User: The target is an HPF/RaiA family ribosome-associated protein from Pseudomonadota: MDTRRVEIQFRHLPPSDAIKEAVRRFFNKLNGLPCSVERCSVRLASERAEPLCGGPYFVHVEVELQGQELAIDQASDVDVYVALLNALRDMHEMVRAAGSKRRCAA
The starting minibinder is: SPIEALEEPLSIALAMAGRNVSVRVRLPGGLSLAAQIRDGRARLSATLTDLRTGEEDEIAVPMSIDELRAVHREVSPLARAERRRRAAQ
Where do they meet?

Advisor: The binder's first strand pairs with the target strand around E69, A71 and D73. Its first helix and the following loop lie against the target helix bearing D90, E93, M94, A98 and K101. All structures and effects here are computed, and none is confirmed by experiment. Each candidate makes substitutions in the baseline, the best binder so far.

User: Binder strand residues R24 and R26 form salt bridges with target E69, and R26 also with E64. Would R24H with R26V damage the interface?

Advisor: Yes, binding likely suffers badly, and no reliable complex is predicted. Removing positive charge beside these glutamates may be responsible, though neither substitution is tested alone.

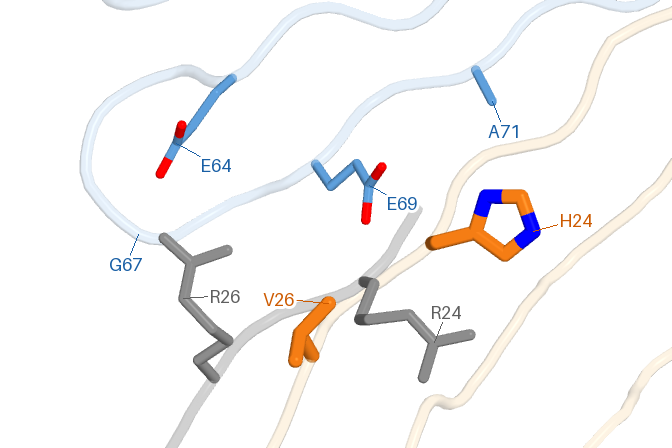
R24H and R26V near target E64 and E69, with old side chains gray, new ones orange and target residues blue. These views use one predicted model apiece and draw its polar contacts as dashes; the discussion ignores those that don't recur across predictions.

User: Helix residue E8 contacts target Q68, K101 and R102, while strand residue V25 touches Q68. Tell me if E8D with V25N compromises binding.

Advisor: It doesn't; predicted binding strengthens, making this the baseline. D8 loses R102 but keeps a hydrogen bond to Q68, and N25 adds another. Polar partners may suit that glutamine, though the credit can't be divided.

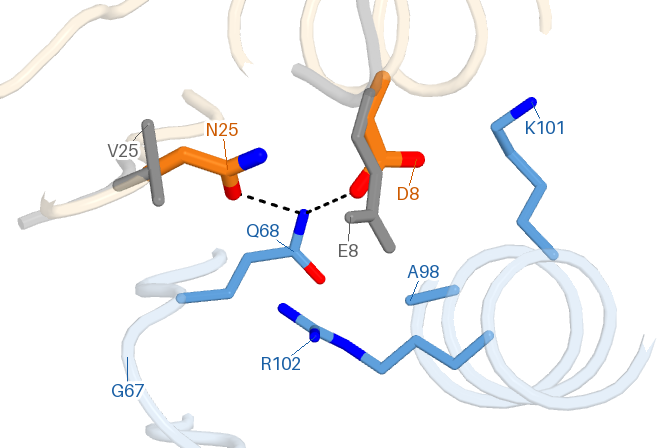
E8D and V25N near target Q68, K101 and R102.

User: Loop residue M16 rests against target D90, E93 and M94, and R24's backbone bonds to E69. Is the binder improved by M16G with R24P?

Advisor: It appears not; predicted binding worsens greatly, with no dependable placement. Glycine removes the side chain and proline lacks the backbone NH used in strand pairing, so either could be responsible.

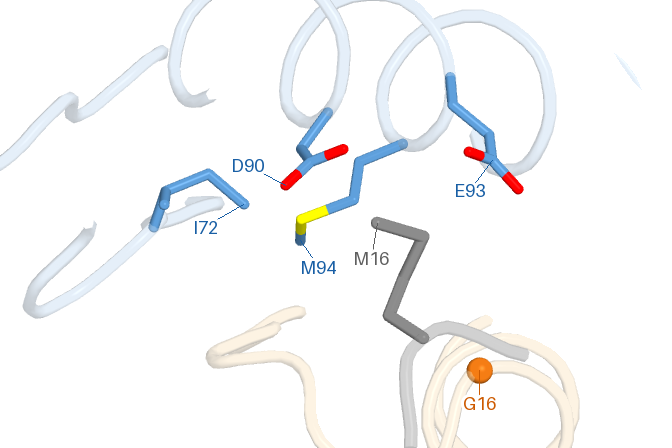
M16G near target D90, E93 and M94, with the variant laid onto the baseline's pose.

User: Loop residue R19 forms salt bridges with target D90 and E93, as R26 does with E64 and E69. Comment on whether R19H with R26Q favours binding.

Advisor: The pair disfavours predicted binding. H19 hydrogen-bonds to D90 and Q26 keeps a backbone bond to G67, but their salt bridges vanish, the likely cost.

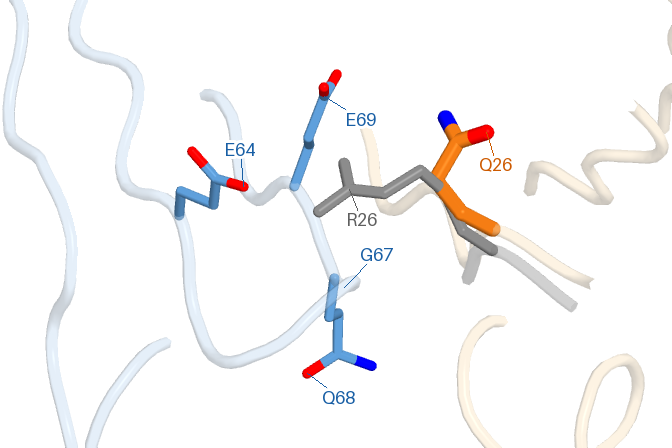
R26Q near target E64, G67 and E69.

User: Which direction does affinity move with R19F alone, replacing that partner of target D90 and E93?

Advisor: Sharply downward, in the prediction. F19 still touches D90 but cannot balance its charge, and binder S22 and R38 lose hydrogen bonds to target D73 and Q74.

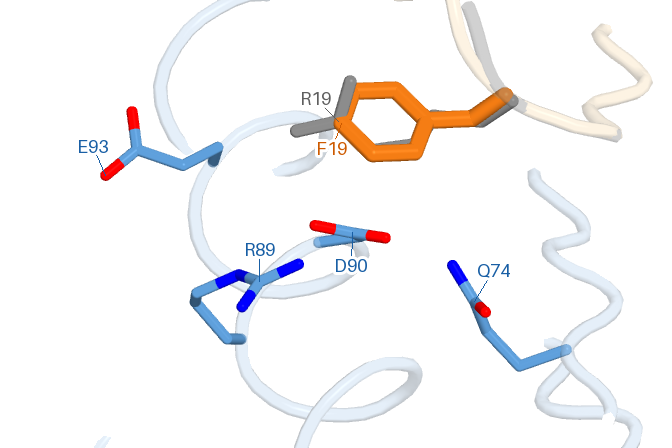
R19F near target D90 and E93.

User: D8 contacts target Q68 and K101, and M16 meets D90, E93 and M94. Does D8H with M16L render the binder less effective?

Advisor: Yes, it is predicted to be far less effective. H8 keeps the Q68 bond, but L16 and binder R19 both lose E93. Weaker loop contact or lost negative charge near K101 could explain it.

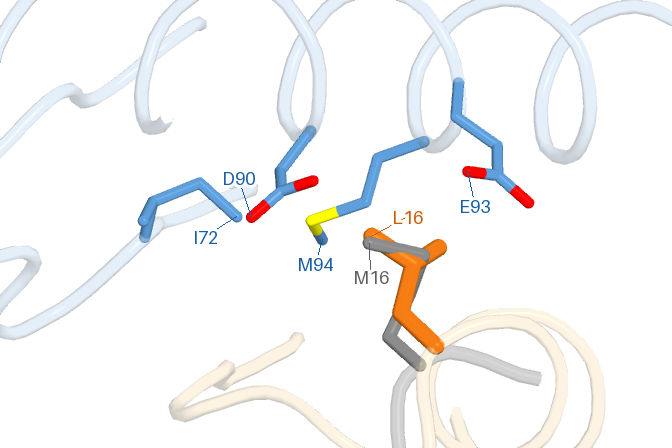
M16L near target D90, E93 and M94.

User: Strand residue V23 sits against target Q68 and L70. Would V23N damage the interface?

Advisor: Yes, binding likely suffers heavily. N23 hydrogen-bonds to Q68, while binder D8 and N25 lose their bonds to it. The amide probably disrupts that network and suits nonpolar L70 poorly.

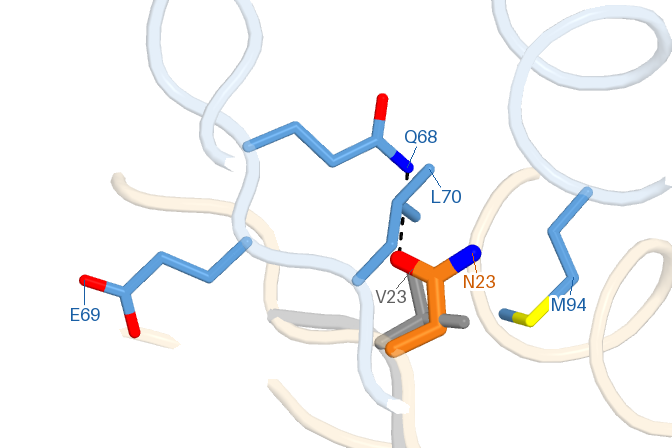
V23N near target Q68 and L70.

User: Strand residue S22 hydrogen-bonds to target D73 and, through its backbone, to A71. Tell me if S22A compromises binding.

Advisor: It doesn't; modelled binding strengthens, and this becomes the baseline. The D73 bond goes, the backbone pairing stays, and binder V21 now reaches target I72. The hydroxyl seems dispensable, and the added nonpolar contact may help.

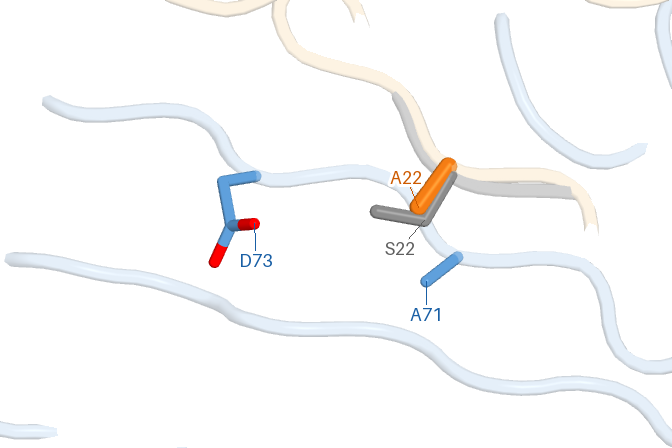
S22A near target A71 and D73.

User: Helix residue S11 only grazes target K101. Is the binder improved by S11R?

Advisor: It appears not; predicted binding hardly changes, so the baseline stands. R11 bonds to target A97's backbone but brings positive charge beside K101, which loses its salt bridge with binder E7. These effects may cancel.

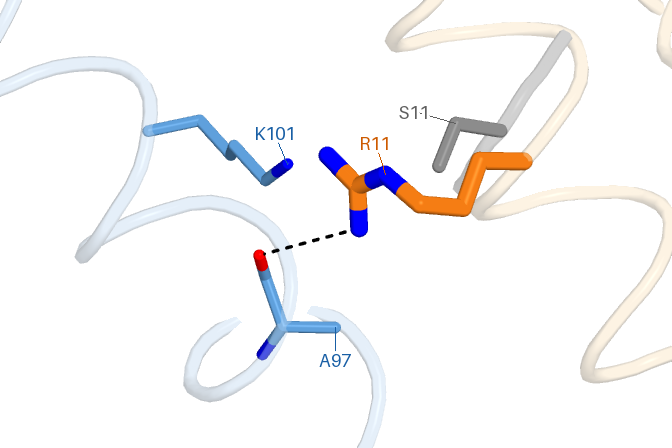
S11R near target A97 and K101.

User: D8 meets target Q68 and K101, and M16 lies against D90, E93 and M94. Do D8Q and M16Q together favour or disfavour binding?

Advisor: They strongly disfavour predicted binding, leaving no trustworthy complex to inspect. Losing the charge near K101 or placing an amide against M94 might be the cause.

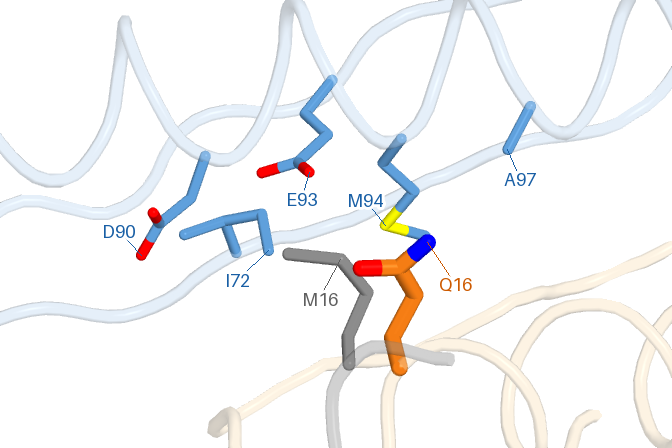
M16Q near target D90, E93 and M94.

User: I12 nestles against target M94, A98 and K101, and R83, in the binder's second helix, lies near the like-charged K101. Which way does affinity move with I12R and R83G?

Advisor: Steeply downward, by the prediction. The binder shifts: R12 meets target E93, M94 and A97, G83 skims Q66 and G67, and binder E7 and D8 lose their bonds to K101 and Q68. Arginine may fit that largely nonpolar patch poorly, though R83G could contribute.

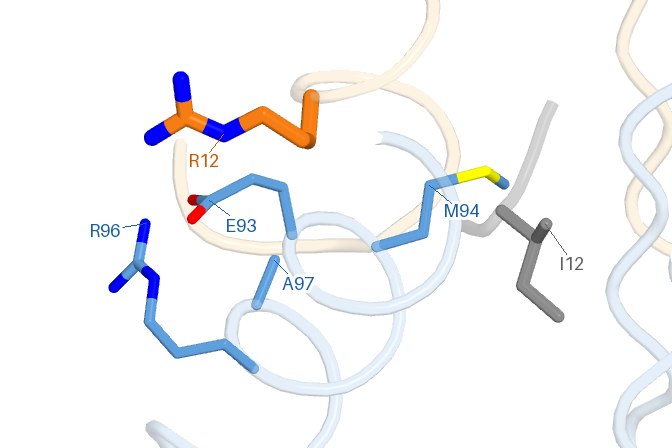
I12R near target E93, M94 and A97, with the old binder laid onto the new pose.

User: I12 touches target M94, A98 and K101, while strand residue V21 touches I72 and M94. Does I12M with V21F make the binder less effective?

Advisor: Yes, far less in the prediction, which finds no convincing arrangement. Both remain hydrophobic, so shape or crowding around M94 may be the problem.

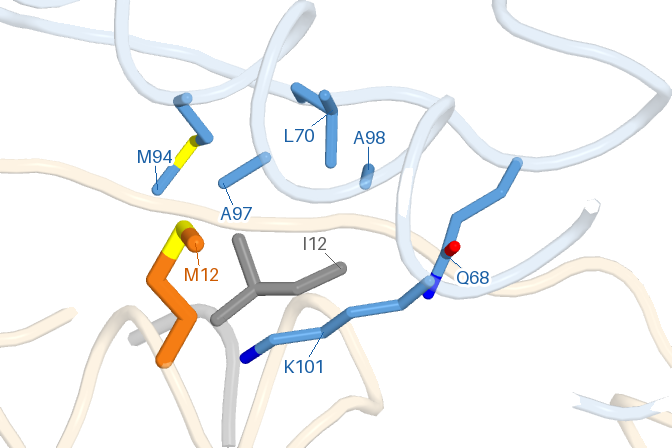
I12M near target M94, A98 and K101.

User: R19 now forms a salt bridge with target D90 and lies near R89. Would R19Q damage the interface?

Advisor: Yes, binding likely suffers severely. Q19 touches D90 without a salt bridge. Together with the phenylalanine and histidine results, this suggests that positive charge matters here.

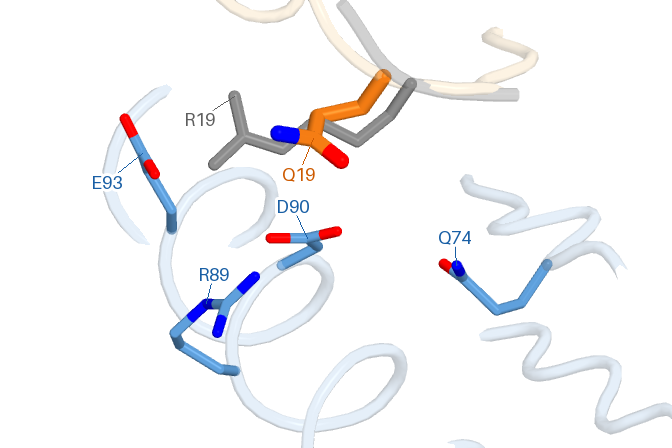
R19Q near target R89 and D90.

User: N25 hydrogen-bonds to target Q68. Tell me if N25F compromises binding.

Advisor: Yes, predicted binding is badly compromised. F25 touches Q68 but cannot replace that bond, and binder D8 and V23 lose their links to it too. The ring probably unsettles this polar cluster.

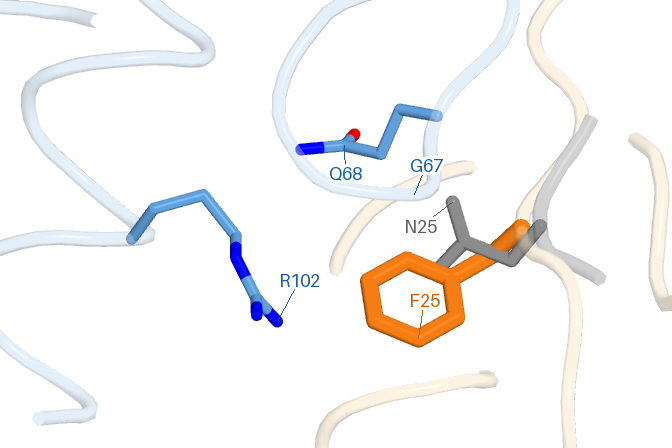
N25F near target Q68.

User: M16 contacts target D90, E93 and M94, and A22 pairs with A71 through its backbone. Is the binder improved by M16F with A22V?

Advisor: It appears so; predicted binding improves, and this is the new baseline. F16 touches E93 and M94, V22 keeps the pairing, and binder R19 gains contact with target I72. The ring may cover M94 well and valine favours strands, but neither effect is isolated.

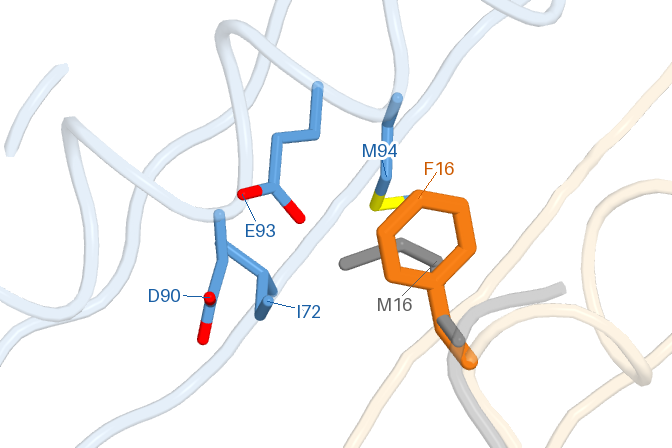
M16F near target E93 and M94.

User: F16 lies against target E93 and M94, and V22's backbone bonds to A71. Comment on whether F16L with V22K favours binding.

Advisor: It greatly disfavours predicted binding. Both positions keep their partners, while binder R19 loses target I72 and binder R38 gains a bond to Q74. These contacts don't explain so large a drop.

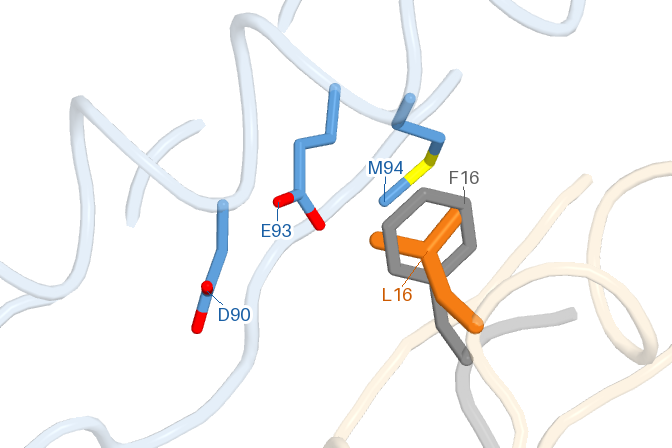
F16L near target E93 and M94.

User: Which design comes out best, and what does this target want?

Advisor: The best carries E8D, M16F, S22V and V25N, and is predicted to bind far better than the start, with a confidently modelled interface: SPIEALEDPLSIALAFAGRNVVVRNRLPGGLSLAAQIRDGRARLSATLTDLRTGEEDEIAVPMSIDELRAVHREVSPLARAERRRRAAQ

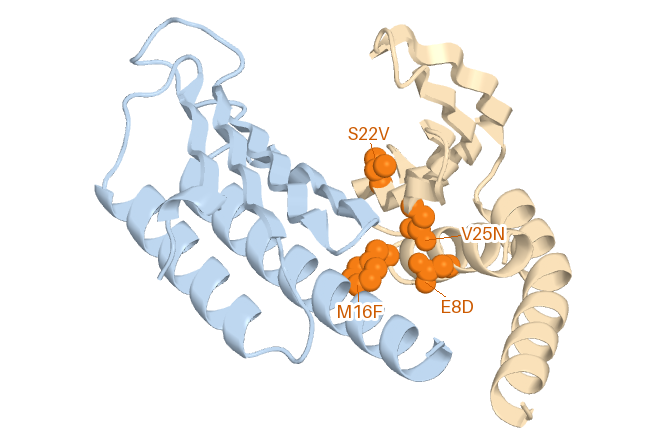
The final complex, with the target pale blue, the binder pale orange and side chains that differ from the start as orange spheres.

The predictions favour a binder strand whose backbone, at positions 20, 22, 24 and 26, pairs with target D73, A71, E69 and G67. Position 22 accepts alanine or valine and needs no hydroxyl. Hydrophobic I12, F16, V21 and V23 cover the target surface around L70, I72, M94 and A98, while the small polar D8 and N25 hydrogen-bond to target Q68. Binder R19 supplies positive charge against target D90, and R26 does so against E64.

They argue most clearly against a neutral residue at 19, asparagine at 23 and phenylalanine at 25, while arginine at 11 adds nothing. Proline in the strand, removal of the strand's arginines, replacements for I12 or V21, and glycine, leucine or glutamine at 16 also look risky, though that evidence comes only from paired substitutions.